# Antibody variants against an HxlR family transcriptional regulator

The target is an HxlR family transcriptional regulator from Nitrosomonadaceae.

Target sequence: MTKSNQISRSSCPVSCALDILGDKWTLLVVRDLIFFRKRYFGDFQNSPEKIATNTLSDRLKKLEECHLLLRRRDPANARKIIYMPTEKCVDLAPPIMELVRWGAKYVPESNVHENLVQRFEQDPVEFMGEIRLSLRKENEANKE

Starting antibody Fv, with heavy (H:) and light (L:) chains each numbered sequentially: VH: QITLKESGPTLVKPTQTLTLTCTFSGFSLRTSPGINSWIRQPPGKALEWLASILSDDKKRYNPSLKSRLTVTKDTSKNQVVLTMTNMDPVDTATYYCARARLGGFGYWGQGTLVTVSS VL: DIQMTQSPSSLSTSVGDRVTITCRASQDIYFFLAWYQQKPGKAPKLLIYDADSLASGVASRFSGSGSGTDFTFTISSLQPEDVATYFCQQTLAFPLTFGQGTKLEIK

Co-folded model of the target and the binder:
């Protein structure tokens, strides 16, 4: 019963996306992977929202199972795990930036990183291109 | 070939108001608003950010100077204008306009030295 | 406000030497840092953005690294035309703030 309920609610794409992303923490981990270059477990724990260790562990595992991140040993320190976003994960950048735009407009208490929002608004195609280029360079450096 | 050029007075007396205009060439502020800023540098000193107009026309000001600064945009003239009130000799500096690209100021004007003295 | 502290304030070295300049932020700025070169009488020129990305048309001997609060700018082999003042700038949040600069000279 519980094993099959994660996908069967609806064929609506919004509903399907929420089955993966629809909690308080998952999109924040994705935000940190894409926009803040967070790669180590401790980096995610230091985020302002202060995600609990067990919750973070569960969310990173779910993201890996959904092919939104890959785990690997740090070539500089084999005892450490690097969490890298996939291209599927990076495709979540535009939806997240639209949520940021909506929140900045309608949620009075929100405190947006205005320079990041303005870069996206100025040229979203170039913004995405720079994210992908940076990720490619990082992957090449890590192979050494 | 985007260019930025500052224009305005080079000599101002104490208490007067400074008005500087940045004129953009090679693109349209209306279709490519971007982030456009004023930055000054006193002789031999560090750069100090003064004001920005953001892509959505929100304005940001240096808090230490906020009461003295106004920045406006005129898309019909392709210009951004800085007004700074109550000038003082300590405000003597080279004033730059600059335009952001990606994660930095990729475009700068040549700068204009404004001297404040009696 | 985010304070940016550069080190050293000046540096004199020889052509061909490796040059290292550091910049520290008073709080986490992730990778939102730019490096500029400024020659006497000229406007600053953007060299590095997002901590480690080379701006268009900038020579490959220039590089940047770091994240969080500690950042490094490197010239791998100093050339005579690199005599200038170098500045870091955090690009994360308003008010935008610059380091105090590092004056680089040839011995």
């Amino acid at each position: 019963m519980t094993k099959s309920n994660q996908i069967s609610r609806s064929s609506c794409p919004v509903s399907c996306a929420l089955d993966i992303l629809g909690d308080k923490w998952t999109l924040l981990v994705v935000r940190d992977l894409i926009f803040f270059r967070k790669r180590y477990f401790g980096d995610f724990q230091n985020s302002p929202e202060k995600i609990a260790t067990n919750t973070l562990s569960d969310r990173l595992k779910k993201l890996e199972e959904c092919h939104l991140l890959l785990r690997r040993r740090d070539p500089a320190n084999a005892r450490k795990i690097i969490y890298m976003p996939t291209e599927k994960c990076v495709d979540l950048a535009p939806p997240i930036m639209e949520l940021v735009r909506w929140g900045a407009k309608y949620v009075p208490e929100s405190n947006v990183h205005e320079n990041l929002v303005q870069r996206f608004e100025q040229d979203p195609v170039e913004f995405m291109g720079e994210i992908r280029l940076s990720l490619r360079k990082e992957n090449e450096a890590n192979k050494e | 070939q985007i260019t930025l050029k500052e224009s305005g007075p080079t000599l101002v007396k104490p208490t007067q108001t400074l008005t500087l205009t940045c004129t953009f060439s090679g693109f349209s502020l209306r279709t490519s608003p971007g982030i456009n800023s004023w930055i000054r540098q006193p002789p031999g000193k560090a750069l100090e950010w003064l004001a920005s107009i953001l892509s959505d026309d929100k304005k940001r000001y240096n808090p230490s100077l906020k009461s003295r600064l106004t920045v406006t945009k005129d898309t019909s003239k392709n210009q951004v204008v800085l007004t700074m009130t109550n000038m003082d000799p300590v405000d003597t500096a080279t004033y730059y306009c600059a335009r952001a690209r990606l994660g930095g100021f990729g475009y700068w004007g040549q700068g204009t030295l404004v001297t404040v003295s009696s | 406000d985010i304070q940016m502290t550069q080190s050293p304030s000046s540096l004199s070295t020889s052509v061909g030497d490796r040059v290292t300049i550091t910049c520290r932020a008073s709080q986490d700025i992730y990778f939102f840092l730019a490096w500029y070169q400024q020659k006497p009488g000229k406007a600053p020129k953007l060299l590095i953005y997002d901590a480690d990305s080379l701006a268009s048309g900038v020579a490959s001997r220039f590089s940047g690294s770091g994240s969080g609060t500690d950042f490094t700018f490197t010239i791998s082999s100093l050339q005579p035309e690199d005599v200038a003042t170098y500045f870091c700038q955090q690009t994360l949040a308003f008010p935008l703030t610059f380091g105090q600069g590092t004056k680089l000279e040839i011995k």

Every structure and binding outcome here is a prediction from a computed model of the complex, not a measurement.

## Trial 1: H:L102→G

Predicted binding strength for the H:L102→G variant seems about level with the starting design, which remains the running best. In CDR-H3, the leucine rests against target E126 and E130, and its backbone hydrogen-bonds to target R119. Glycine only grazes R119 and E130, which suggests that the leucine's contacts add little.

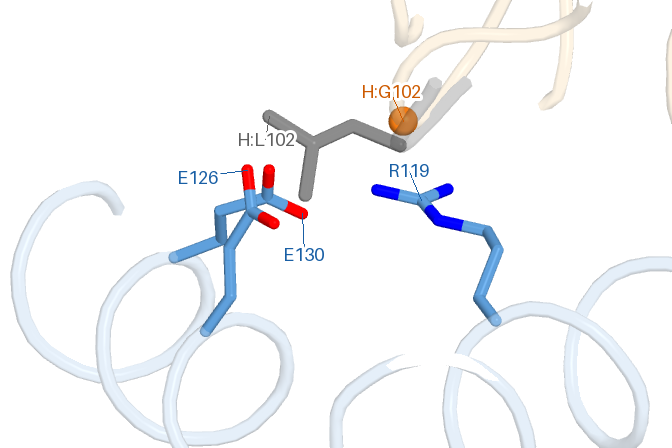
H:L102→G near target R119, E126 and E130, with the old side chain in gray, the new one in orange and target residues in blue. Here and below, any dashes link polar atoms that lie close in one sampled model; the text goes by what most predictions agree on, which may be fewer bonds.

## Trial 2: L:D50→T

L:D50→T is predicted to strongly disfavor complex formation. The CDR-L2 aspartate forms a salt bridge with target R119, which neutral threonine cannot do. That loss is a plausible cause, though the model cannot place the threonine reliably.

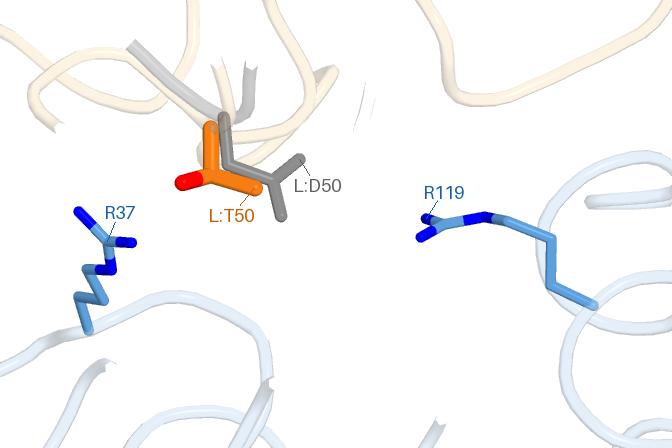
L:D50→T with target R37 and R119.

## Trial 3: H:L102→Y

With H:L102→Y, the binder's computed affinity stays about where it was. Like glycine, tyrosine gives up the leucine's contacts and only brushes target R119 and E130. Side chain size appears to matter little here, and the leucine stays.

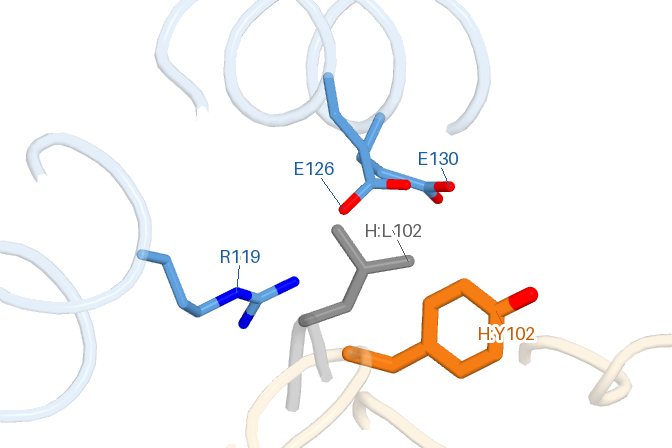
H:L102→Y with target R119, E126 and E130.

## Trial 4: L:D50→M

Modelled binding strength for the L:D50→M variant is far lower than for the running best. Methionine's placement is uncertain, but its long, nonpolar side chain has no charge to pair with target R119 as aspartate does.

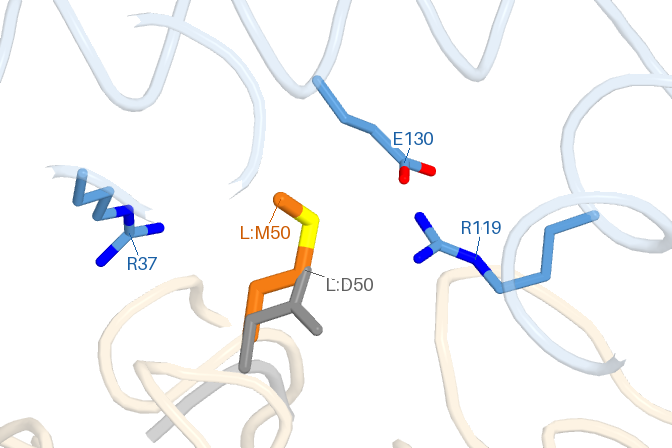
L:D50→M beside target R37, R119 and E130.

## Trial 5: L:D52→F

L:D52→F is expected to weigh heavily against complex formation. This CDR-L2 aspartate makes a salt bridge with R37, in a target loop. Phenylalanine still lies against the arginine, but that contact is apparently a poor substitute for an opposite charge.

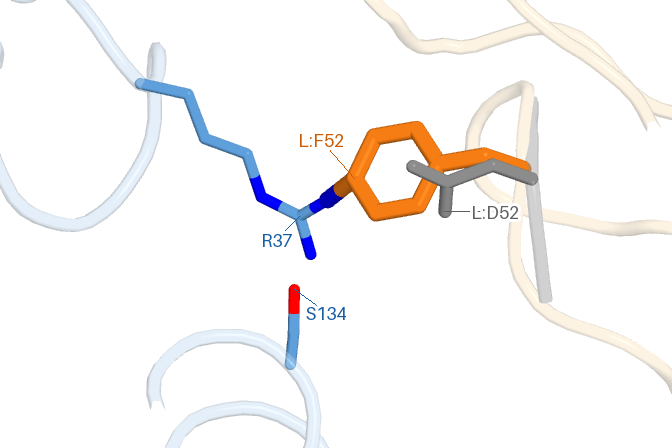
L:D52→F with target R37 and S134.

## Trial 6: L:F31→P

With L:F31→P, predicted affinity rises, and this variant becomes the running best. The CDR-L1 phenylalanine touches target F35, F36 and R37, while the smaller proline reaches only F36 and R37.

Elsewhere, new backbone hydrogen bonds link L:D50 to target R37 and L:L92 to target N115, and L:F94 settles against N115. The bond from H:L102 to target R119 disappears. The benefit may come from how the wider interface fits once the bulky ring is gone.

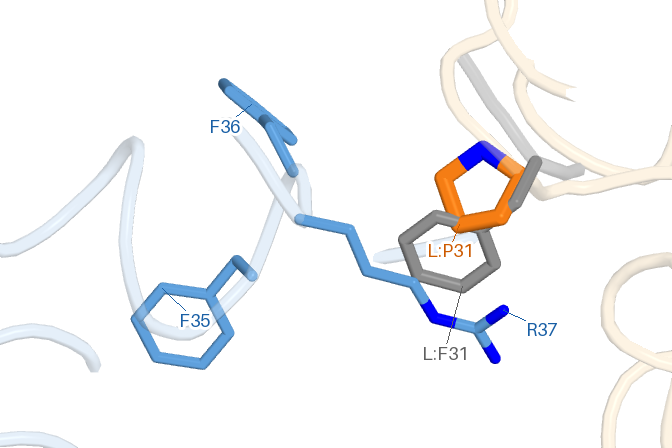
L:F31→P beside target F35, F36 and R37.

## Trial 7: L:S53→N

Computed binding strength for the L:S53→N variant seems level with the running best, so serine stays. This CDR-L2 serine hardly reaches target K137, whereas the longer asparagine hydrogen-bonds to it. The H:G103 backbone also gains a bond to target N115. Such bonds may only repay the cost of taking polar groups out of water.

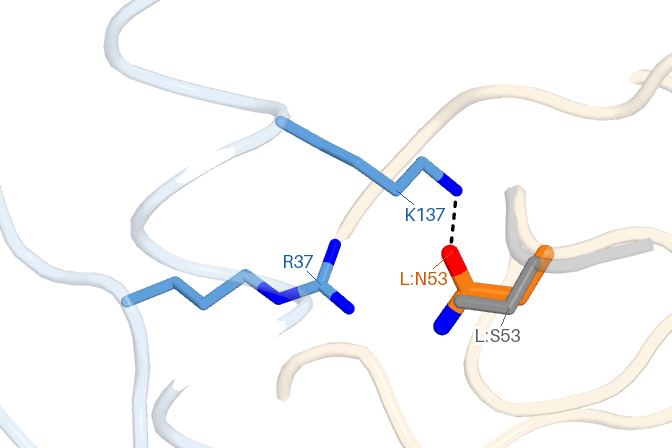
L:S53→N with target R37 and K137.

## Trial 8: L:P31→Q

L:P31→Q is predicted to favor complex formation and is carried forward. Glutamine gives up proline's contact with target F36, stays against R37 and adds a hydrogen bond to the backbone of F35. H:L102 also regains its backbone bond to target R119. The amide probably helps by offering the target's main chain a polar partner, which neither proline's nor phenylalanine's side chain can.

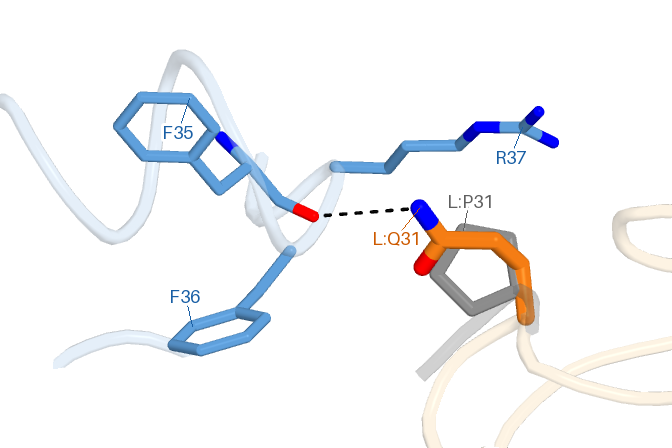
L:P31→Q with target F35, F36 and R37.

## Trial 9: L:Q31→M

With L:Q31→M, modelled affinity falls. Methionine is similar in length to glutamine and still leans on target R37, but the hydrogen bond to the F35 backbone is gone. This points to the amide as the useful part of glutamine.

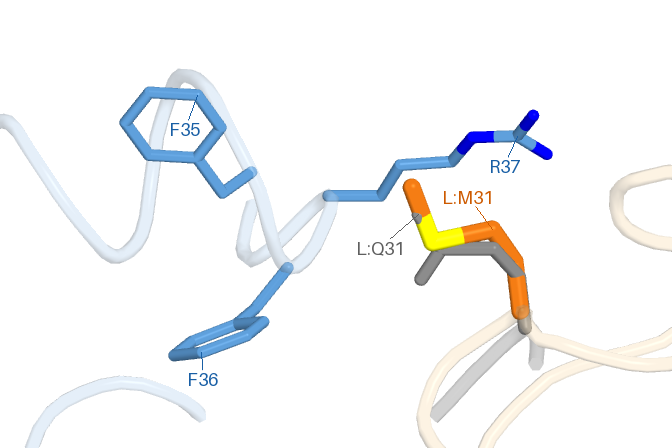
L:Q31→M near target F35, F36 and R37.

## Trial 10: L:Y30→L

Predicted binding strength for the L:Y30→L variant is lower than for the running best. The CDR-L1 tyrosine spreads across target loop residues F36, K38 and H113, while leucine meets only F36. A broad aromatic side chain seems better able to cover this patch.

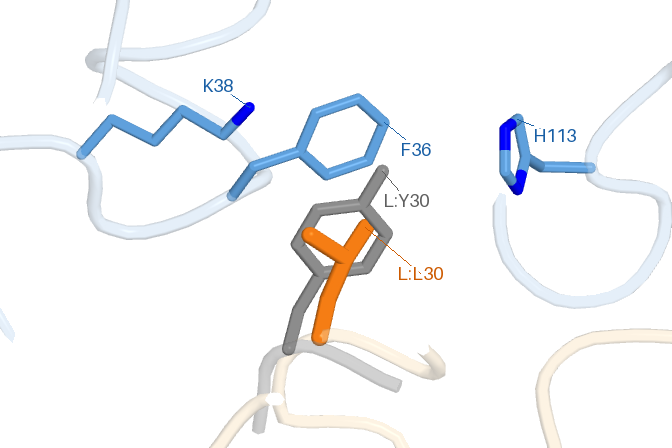
L:Y30→L with target F36, K38 and H113.

## Trial 11: L:D50→Q

L:D50→Q is expected to strongly disfavor complex formation. Glutamine is polar but uncharged, and the salt bridge to target R119 gives way to glancing contact with R37 and R119. H:L102 also loses its backbone bond to R119. Polarity alone seems unable to replace the aspartate.

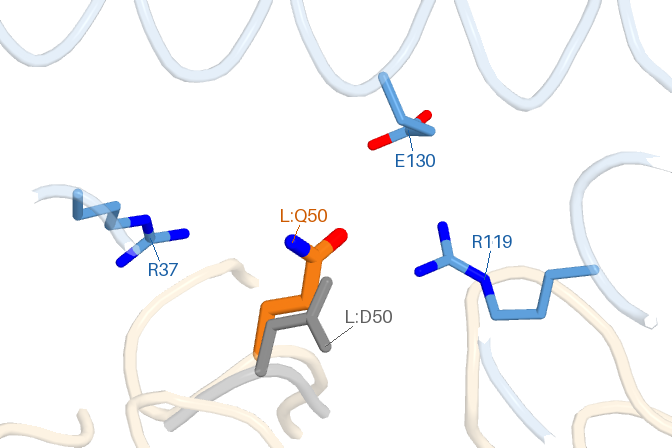
L:D50→Q beside target R37, R119 and E130.

## Trial 12: L:F94→R

With L:F94→R, computed affinity falls sharply. In CDR-L3, phenylalanine lies against E114 on a target helix, and arginine forms a salt bridge with the same residue. That looks attractive, so the contacts do not explain the drop. Perhaps the ring's fit is worth more than a charge pair here.

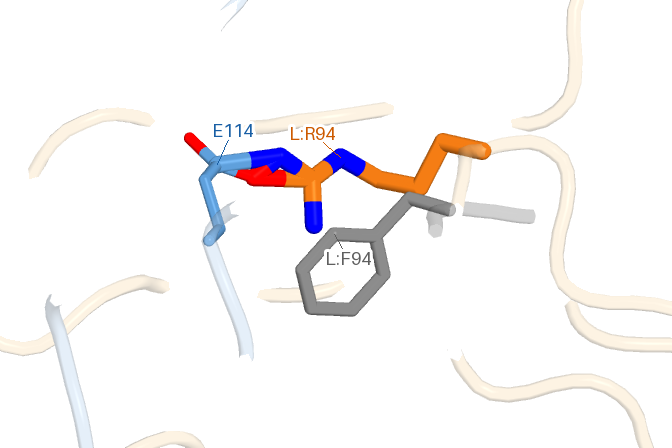
L:F94→R with target E114.

## Trial 13: L:D50→E

Modelled binding strength for the L:D50→E variant is far below that of the running best. Glutamate keeps the salt bridge to target R119 and adds one to R37, while H:L102 loses its backbone bond to R119. These contacts hardly account for so large a fall. Since glutamate is just one carbon longer, the site may need aspartate's short reach as well as its charge.

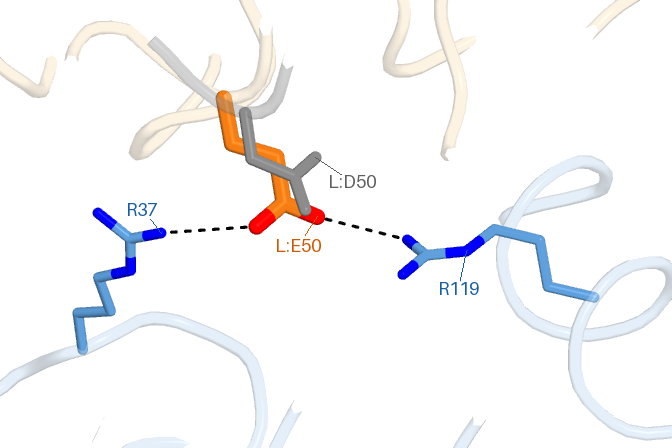
L:D50→E near target R37 and R119.

## Trial 14: L:F94→K

L:F94→K is predicted to disfavor complex formation. Lysine only skims target E114, where phenylalanine makes close contact, and H:S55 loses its backbone hydrogen bond to target Q118. Together with arginine, this suggests that the ring suits the position better than a flexible, positive side chain.

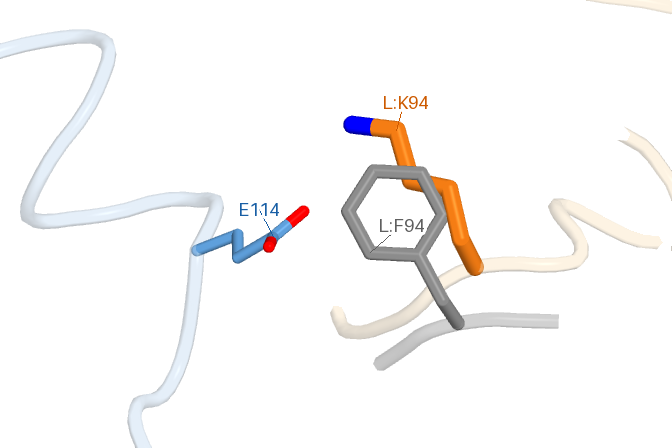
L:F94→K beside target E114.

## Trial 15: L:D50→Y

With L:D50→Y, expected affinity falls steeply. Tyrosine makes a backbone hydrogen bond with target R37, but the salt bridge to R119 is lost. A large, neutral ring seems ill suited to the place of a small acid.

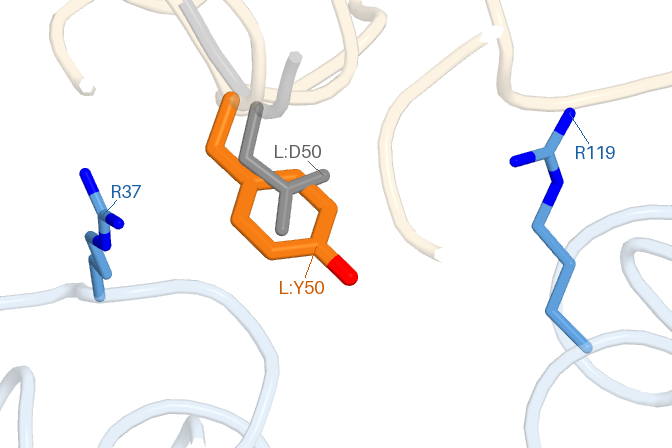
L:D50→Y with target R37 and R119.

## Trial 16: L:F32→Y

Predicted binding strength for the L:F32→Y variant is higher than for the running best, and the change is kept. The CDR-L1 phenylalanine sits against target F36, N115 and L116. Tyrosine holds on to F36 and L116 and adds a hydrogen bond to the backbone of F35.

Meanwhile, H:G103 gains a backbone bond to target N115, and H:L102 loses its bond to target R119. The hydroxyl is the likely source of the gain, adding a polar anchor while the ring still covers the hydrophobic patch.

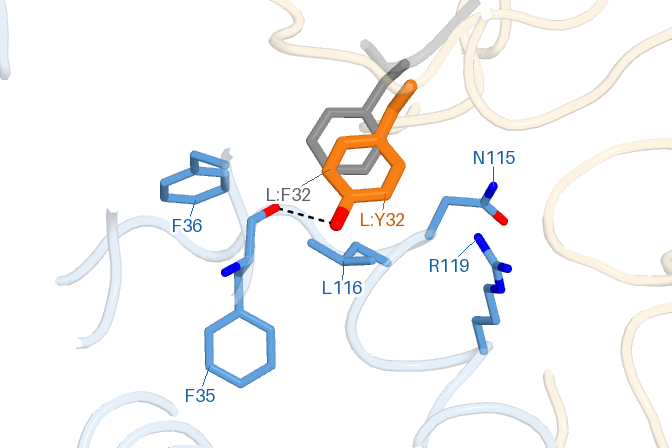
L:F32→Y among target F35, F36, N115, L116 and R119.

## The final design: L:F31→Q + L:F32→Y

The overall best design carries L:F31→Q + L:F32→Y. It is predicted to bind far better than the start, and its interface is modelled with confidence.

Final sequence: VH: QITLKESGPTLVKPTQTLTLTCTFSGFSLRTSPGINSWIRQPPGKALEWLASILSDDKKRYNPSLKSRLTVTKDTSKNQVVLTMTNMDPVDTATYYCARARLGGFGYWGQGTLVTVSS VL: DIQMTQSPSSLSTSVGDRVTITCRASQDIYQYLAWYQQKPGKAPKLLIYDADSLASGVASRFSGSGSGTDFTFTISSLQPEDVATYFCQQTLAFPLTFGQGTKLEIK

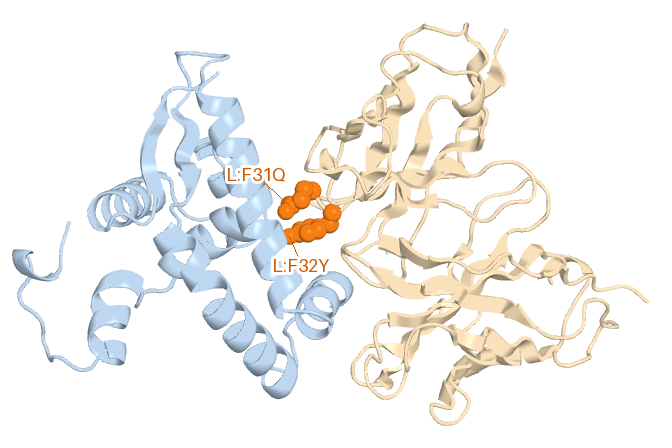
The whole final complex, with the target in pale blue, the binder in pale orange and the side chains that differ from the start as orange spheres.

## What this target wants from a binder

Around target F35 to K38, the predictions favor a CDR-L1 that combines aromatic contact with hydrogen bonds to the target's backbone. L:Y30 covers F36 and K38, L:Y32 covers F36 and L116, and both L:Q31 and L:Y32 bond to the main chain of F35.

They also favor acids in CDR-L2 facing the target's arginines, with L:D50 paired to R119 and L:D52 to R37. In CDR-L3, they prefer the ring of L:F94 against target E114 and N115.

The heavy chain supplies salt bridges from H:R60 to target E114 and from H:R101 to target E126, while H:I35 and H:L54 rest on target Q118, though no trial tests their importance. H:L102 and L:S53 tolerate the changes tried without benefiting.

The predictions argue against replacing either CDR-L2 aspartate, even with glutamate at L:50. They also disfavor a positive charge at L:94, leucine at L:30 and nonpolar side chains in place of glutamine at L:31. An added salt bridge or hydrogen bond does not by itself mean better predicted binding, since the side chain that makes it apparently has to fit as well.